# Side-chain swaps in a nanobody against ribosome-binding factor A

The surface covered on ribosome-binding factor A, from a bacterium of the Terrabacteria group, took in a patch of β-strands, the side of a neighbouring helix and a loop toward the C-terminus. Nothing was measured here: every structure and every outcome is a prediction.

Target sequence: MAKVRVGRVGEQIKKELSQILQAELKDPRVGFITVTGVDVTNDLSQAKVFLSVLGTEQQKEESLKAIAKATGFIRSELGKRIRLRITPELQFQIDSSIEYGSRIDQLLHKIQEDGNPNV

Starting nanobody: QVQLQESGGGLVQAGGSLRLSCAASGNSFVLLQMGWYRQAPGKERELVAGIDDDGITMYADSVKGRFTISRDNAKNTVYLQMNSLKPEDTAVYYCAVIATGMSDGDPEYMYWGQGTQVTVSS

Predicted complex (target, then binder):
Amino acid sequence: MAKVRVGRVGEQIKKELSQILQAELKDPRVGFITVTGVDVTNDLSQAKVFLSVLGTEQQKEESLKAIAKATGFIRSELGKRIRLRITPELQFQIDSSIEYGSRIDQLLHKIQEDGNPNV
Amino acid sequence: QVQLQESGGGLVQAGGSLRLSCAASGNSFVLLQMGWYRQAPGKERELVAGIDDDGITMYADSVKGRFTISRDNAKNTVYLQMNSLKPEDTAVYYCAVIATGMSDGDPEYMYWGQGTQVTVSS
Repeated sequence: MAKVRVGRVGEQIKKELSQILQAELKDPRVGFITVTGVDVTNDLSQAKVFLSVLGTEQQKEESLKAIAKATGFIRSELGKRIRLRITPELQFQIDSSIEYGSRIDQLLHKIQEDGNPNV
Repeated sequence: QVQLQESGGGLVQAGGSLRLSCAASGNSFVLLQMGWYRQAPGKERELVAGIDDDGITMYADSVKGRFTISRDNAKNTVYLQMNSLKPEDTAVYYCAVIATGMSDGDPEYMYWGQGTQVTVSS
């Protein structure tokens, strides 16, 4: 019962955040940012928000910057949309498990992960 | 391993319409995010439209109201309906997806299509 309630709250937050991010982050230099999961603490005081960014590595970086700058606004908008007694504090994380599916994509990602070879 | 096949590009006069399709094939995968990007000569690749596995969509401001993204999960296919086309829509359009395996905790992989040319003449 408690896990299902927390799951439902997390699902509600996921849905509302997806809409808020789409409305707030429309810059073409940003990738397509989606919420892949939300883990809410049992007391509903904090929410860990997992993000996925469909895009180039530069667009992923720009997306993170945009979210960091807008975190307070995003939380405020969430509070207007959900019917909880408190609005959880939001902690955004990019899903670090995303890998590249083709050999060319893998080679490009490996160069970027190891840093610029000329550094 | 997922393979992407784009289709539907071509030459069209301004004001016309095109419908792009991108079908994903492979073994034991689930599509999470799907989207369309475009790259005009001399410019960086940019997001045109995206759709997630809950059906939430995003559009670039330059195409909002003219383009519609949709997906058919039974066919593992994403579509881009492009109406009221303008010369500035001329670009190579790339399908992009994030896919995962069938098991909980499987890694997510990003795939790019090879691109399809869209040319809008005045």

Numbering runs sequentially along each chain and follows no antibody scheme. At the start, the binder's CDR1 and CDR2 lay against target F32 and T34, its framework and CDR3 gathered around target L54, and CDR3 also ran alongside the target loop from I98 to G101. All swaps were in the binder. Each mutant was built on and compared with the parent sequence, meaning the best design up to that point.

## M34E+I56L+M58W+Y111K

Binder M34 in CDR1 only grazed target F32 and L54. In CDR2, I56 rested on target S18 and M58 on target Q22 and F32, while Y111 in CDR3 lay against target G101. After these swaps, the binder showed a predicted loss in affinity, and the parent sequence was kept.

The mutant had no reliable pose. Position 34 usually points into a nanobody's core, where a charge would be costly, but no single swap could be blamed.

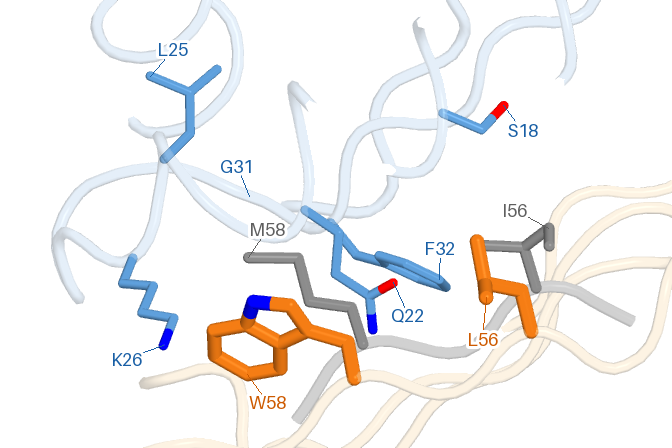
M58W and I56L near target S18, Q22 and F32, with old side chains in gray, new ones in orange and target residues in blue. Dashes in these pictures mark polar contacts in a single prediction; some don't hold up in repeat predictions, and the text doesn't count them.

## I56L+V97I+Y109F+Y111F

Binder I56 touched target S18, and V97 brushed target L54. Binder Y109 lay on target E99 and G101, and Y111 on G101 alone. The modelled hold on the target was neither tighter nor looser, so the parent sequence stayed.

L56 reached target Q22 as well as S18, I97 still hardly met target L54, F109 moved to target Y100, and F111 had no lasting contact. Binder E108 traded a backbone hydrogen bond with target E99 for one with S97. These conservative swaps seemed to reshuffle contacts without net benefit.

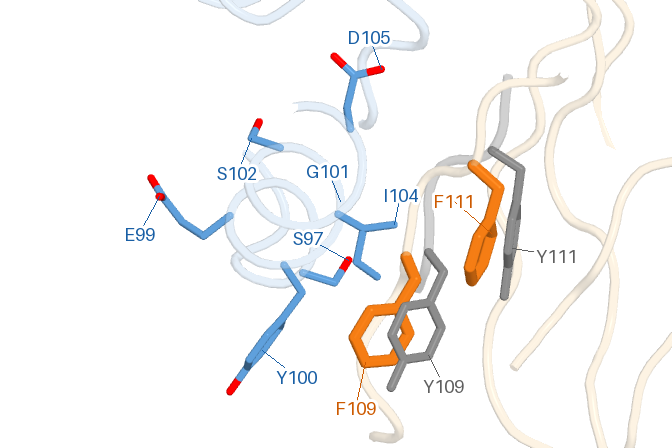
Y109F and Y111F beside target E99, Y100 and G101.

## Q33S+E108Q+Y109K+M110Q

Binder Q33 sat on target F32 and T34 and hydrogen-bonded to T34 and S52. Binder E108 lay on target I98, close to the like charge of D95, and Y109 touched target E99 and G101. Binder M110 contacted target L54 and Y100, and both it and E108 paired with the target loop's backbone. Together the mutations severely compromised predicted affinity and were dropped.

No dependable pose emerged. Serine may have been too short to keep the bonds of Q33, although the simultaneous CDR3 swaps left the cause open.

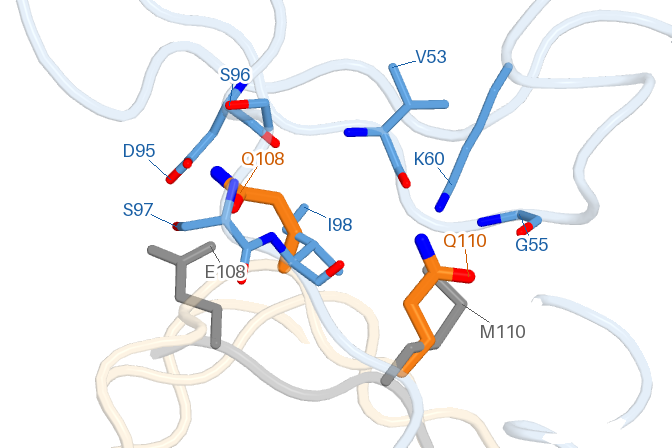
M110Q and E108Q, overlaid on the parent's pose, near target G55, K60, D95 and I98.

## G35L

Binder G35, in CDR1, made only glancing contact with target L54. The computed outcome of G35L was strongly negative for binding, and glycine stayed.

The mutant could not be placed with confidence. The likely reason was space: a side chain here would have to fit where target L54 approached the nanobody's sheet.

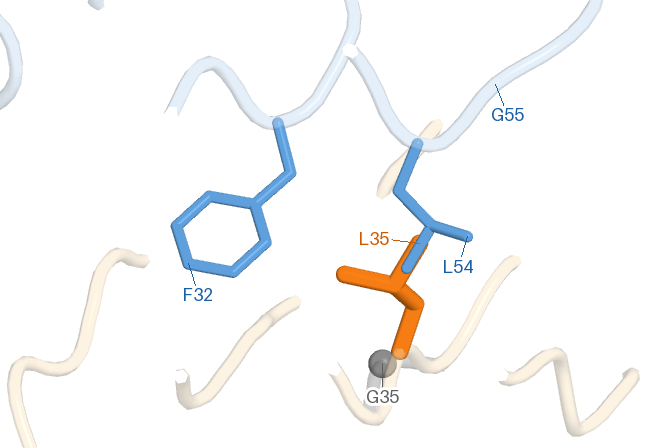
G35L, overlaid on the parent's pose, with target F32, L54 and G55.

## D52N

Binder D52, in CDR2, rested against target T34. Set against the parent sequence, the D52N variant was predicted to be a stronger binder, and it became the new parent.

N52 touched target F32 as well as T34. Elsewhere, binder M110 gained contact with target G55, while binder E108 lost its backbone bond to target E99 and binder Y109 left target G101. Closer seating against F32 may have helped, though these small, mixed changes did not fully explain the gain.

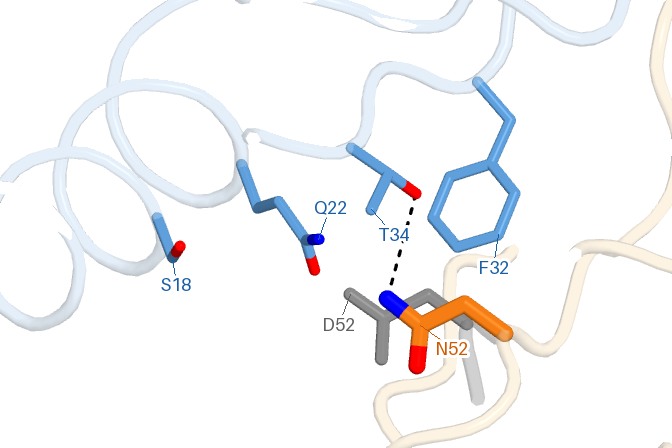
D52N next to target F32 and T34.

## M34L

Binder M34 barely reached target L54. Replacing it with leucine pushed predicted binding sharply downward, so methionine was retained.

There was no trustworthy pose, and so faint a contact could not account for the loss. As with the earlier mutant containing M34E, disturbed core packing beneath CDR1 was a possibility. Branched leucine does not always fit a space shaped around flexible methionine.

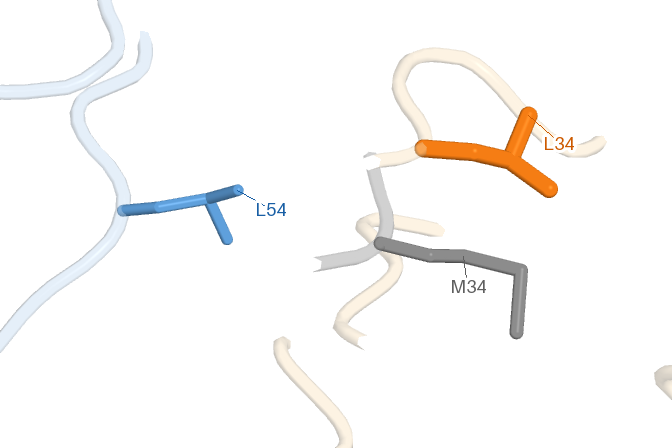
M34L with target L54.

## I56L

In the current parent, binder I56 only skimmed target Q22 and F32. After I56L alone, the binder showed parity in predicted affinity, and the swap was not adopted.

L56 settled against target Q22. Leaning on a polar helix residue probably offered either aliphatic side chain little to gain.

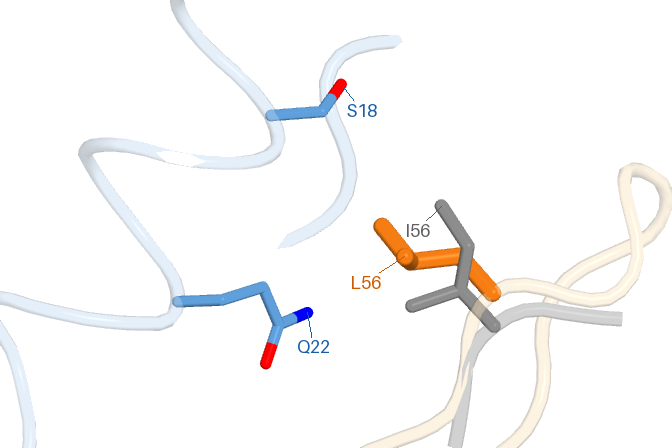
I56L beside target S18 and Q22.

## I56R

This swap put arginine in place of the same binder isoleucine, with its light touch on target Q22 and F32. The modelled hold became looser, and I56 stayed.

R56 also lay against target Q22, but the pose shifted and binder L47 lost contact with target F32. The long, charged side chain found no salt bridge and may have nudged the binder off its seat in a way that leucine had not.

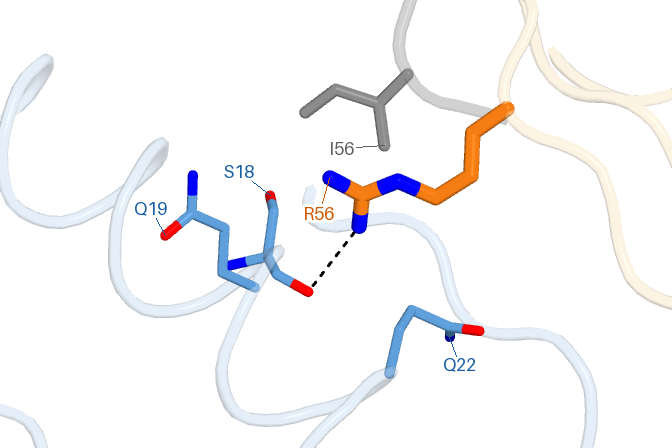
I56R beside target S18, Q19 and Q22.

## M110Q

Binder M110, in CDR3, lay against target L54 and G55. The M110Q mutation boosted predicted affinity and was carried into the parent sequence.

Q110 kept the contact with target L54 and hydrogen-bonded to target K60 and the backbone of G55. Its own backbone paired with target I98 and Y100. Glutamine has roughly the reach of methionine but ends in an amide, which appeared to suit the polar rim around L54. The earlier loss with Q33S+E108Q+Y109K+M110Q therefore probably came from the other swaps or from the combination.

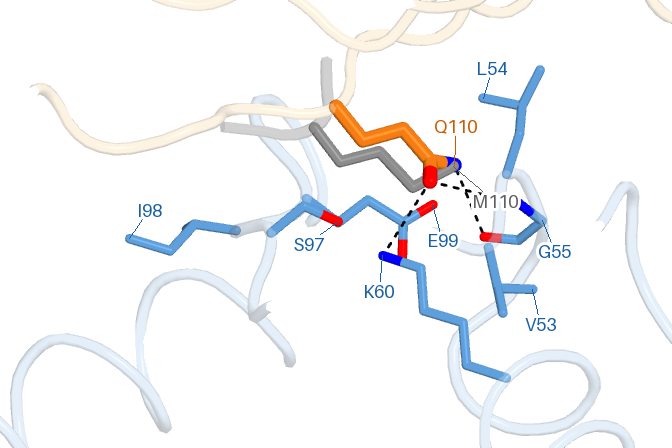
M110Q among target L54, G55, K60 and I98.

## G35N

Binder G35 still had just a marginal contact with target L54. Computed against the parent sequence, G35N was heavily negative for binding and was discarded.

No credible pose was found. A smaller, polar side chain had fared as leucine did, which pointed to a lack of room more than to the wrong polarity.

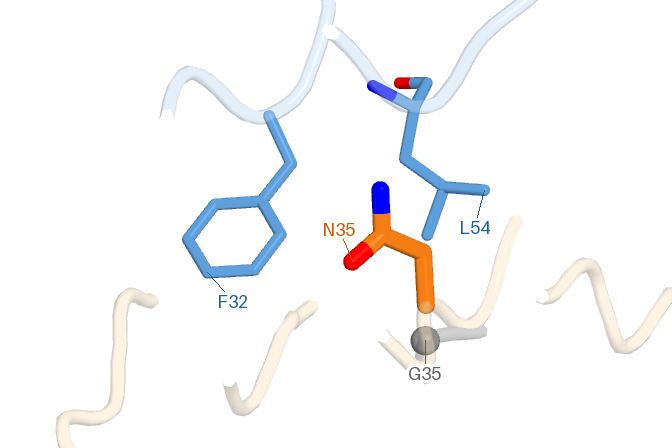
G35N, overlaid on the parent's pose, with target F32 and L54.

## G35D

Aspartate was next put at binder G35, on the fringe of target L54. This variant was predicted to be a much weaker binder, and the parent sequence was unchanged.

Again the pose was unresolved. Burying a charge near leucine could have added a penalty, but crowding was the simplest inference covering hydrophobic, neutral polar and acidic replacements alike.

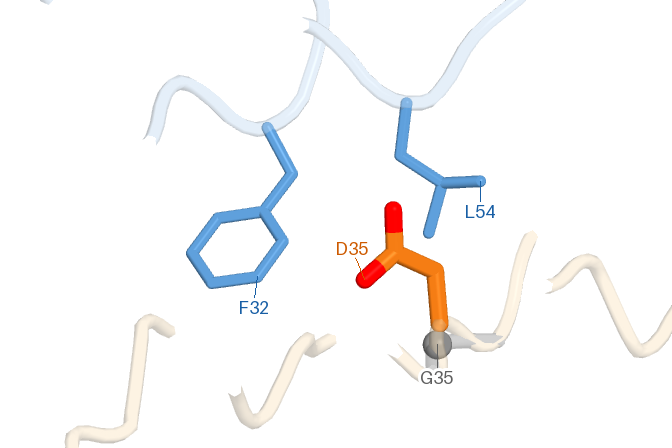
G35D, overlaid on the parent's pose, with target F32 and L54.

## I98V

Binder I98, in CDR3, pressed against target L54. Shortening it to valine moved predicted binding essentially nowhere, so isoleucine remained.

V98 still reached target L54, suggesting that the extra carbon was dispensable. Binder Y37 took over from binder R45 in hydrogen-bonding to target Q59, and binder N52 gained a bond to target T34, without net benefit.

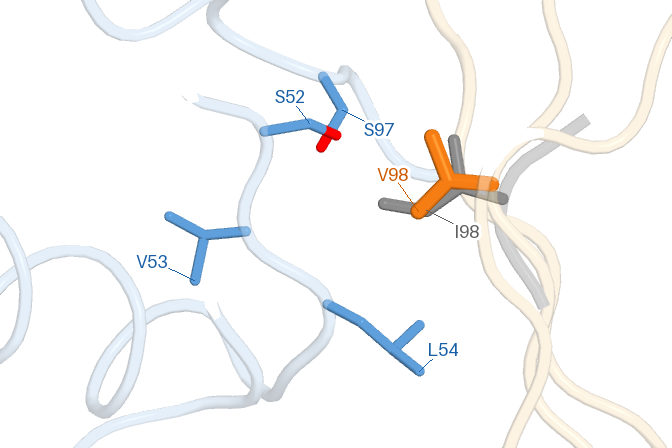
I98V near target S52, V53 and L54.

## G50A+M58K+T100R+E108L

In CDR2, binder G50 scarcely touched target F32, and M58 lay on target Q22 and F32. In CDR3, T100 had no steady partner, while E108 touched target S97, paired with the backbone of target I98 and sat near the like charge of target D95. After these swaps, the binder showed a predicted gain in affinity, and all of them entered the parent sequence.

A50 met target F32. K58 kept contact with that ring and hydrogen-bonded to the backbone of target V30 and G31. L108 rested against target D95, while R100 found no lasting partner. Binder Q33 gained a bond to the backbone of target F32 and binder Y37 one to target Q59, although binder L47 left F32 and binder R45 lost its bond to Q59.

Filling a gap beside F32, anchoring lysine to backbone carbonyls and relieving repulsion at D95 were all plausible contributions. None was tested alone.

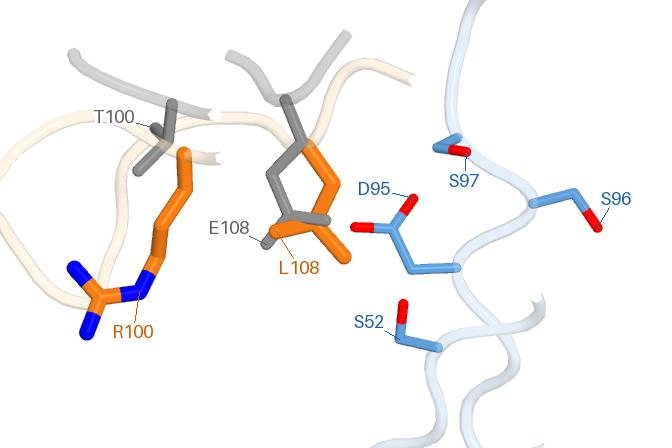
E108L and T100R with target S52, D95, S96 and S97.

## P107K

Binder P107, in CDR3, had no persistent contact with the target. With lysine there, the modelled hold was about the same, and proline was kept.

K107 found no partner either. Binder L108 and Q110 added backbone bonds to the target loop, while binder T57 lost one to target Q22. The side chain at 107 probably faced solvent.

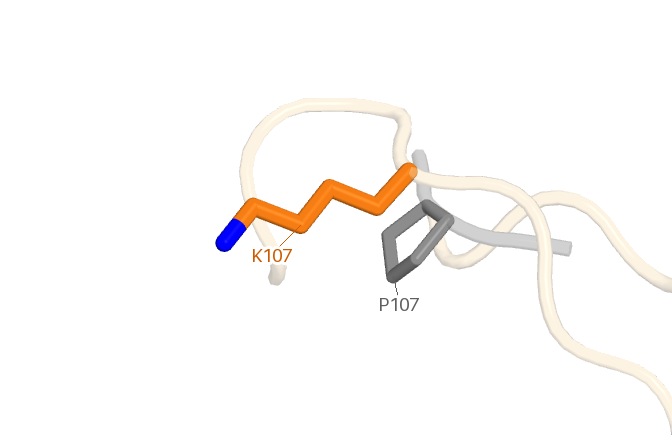
P107K, with no target residue close enough to be drawn.

## Y111T

Binder Y111 now lay against target Y100. The Y111T mutation greatly compromised predicted affinity and was rejected.

The mutant lacked a convincing pose. Threonine may have been too small to replace the contact between rings, or to support the base of CDR3. That reading fitted the earlier mutants, in which the set containing F111 held level and the set containing K111 lost ground, though neither isolated this position.

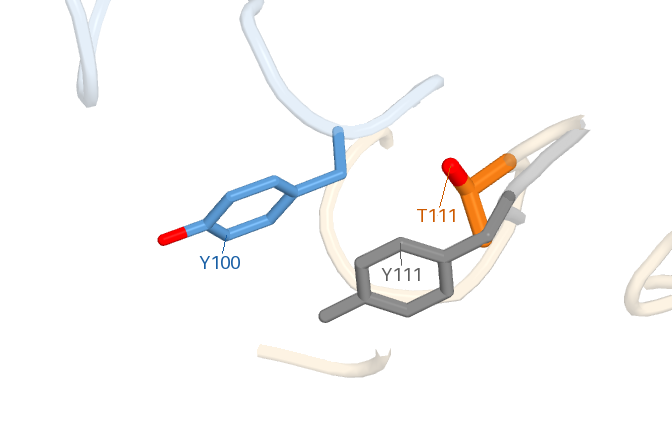
Y111T, overlaid on the parent's pose, with target Y100.

## N52D

Binder N52 touched target F32 and T34 and hydrogen-bonded to T34. The computed outcome of restoring aspartate was flat for binding, and N52 stayed.

D52 made the same contacts, including the one with target F32 that it had lacked at the start. The earlier advantage of asparagine thus seemed to depend on its surroundings, perhaps because later swaps seated CDR2 well enough for either residue.

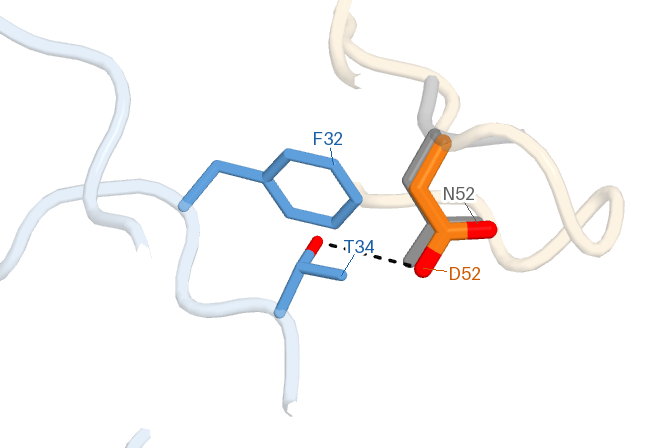
N52D next to target F32 and T34.

## Q33W

Binder Q33 contacted target F32, T34, S52 and L54, with hydrogen bonds to T34, S52 and the backbone of F32. The Q33W variant was predicted to be a far weaker binder than the parent sequence and was set aside.

It yielded no reliable pose. A bulky indole probably could neither fit this site nor reproduce the amide's bonds. Loss of those bonds would also fit the earlier mutant containing Q33S.

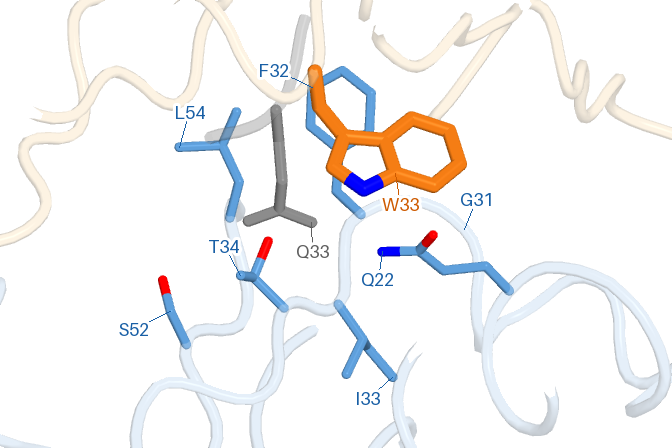
Q33W among target F32, T34, S52 and L54.

## The resulting design

The best design overall carried G50A+D52N+M58K+T100R+E108L+M110Q. It was predicted to bind far better than the starting nanobody, with moderate confidence in the modelled interface.

Final sequence: QVQLQESGGGLVQAGGSLRLSCAASGNSFVLLQMGWYRQAPGKERELVAAINDDGITKYADSVKGRFTISRDNAKNTVYLQMNSLKPEDTAVYYCAVIARGMSDGDPLYQYWGQGTQVTVSS

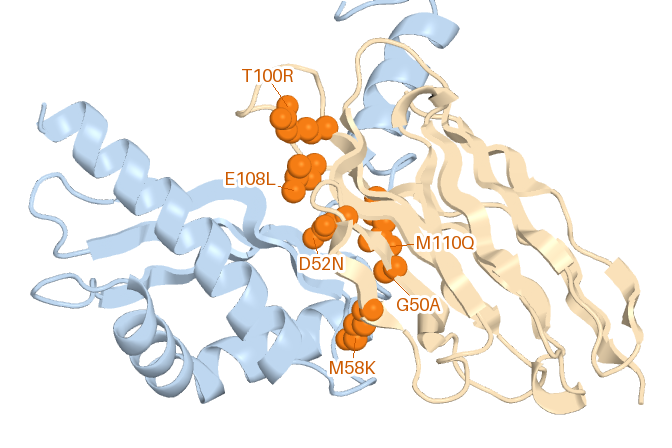
The whole final complex, with the target in pale blue, the binder in pale orange and the side chains that differ from the start as orange spheres.

## What this target wants from a binder

The predictions favored covering two hydrophobic target residues, F32 and L54, while hydrogen-bonding to their polar surroundings. Binder Q33 spanned both and bonded to target T34 and S52. Around F32, the favored design had small A50, asparagine or aspartate at 52, and K58 reaching the target backbone. Around L54, it had A96, isoleucine or valine at 98, Y37 bonding to the target backbone and Q59, and the amide of Q110 reaching target G55 and K60.

Along the target loop, the predictions favored backbone pairing from binder position 110, an aromatic residue at 111 and possibly an uncharged one at 108, opposite target D95. The case for A50, K58 and L108 rested on a joint result. Binder position 107 tolerated lysine, and 56 accepted either isoleucine or leucine.

The predictions argued against adding a side chain at binder G35, replacing M34, putting tryptophan at 33 or arginine at 56, and shrinking Y111 to threonine. G35 and M34 hardly touched the target, so a faint contact was no sign that a position was free to change.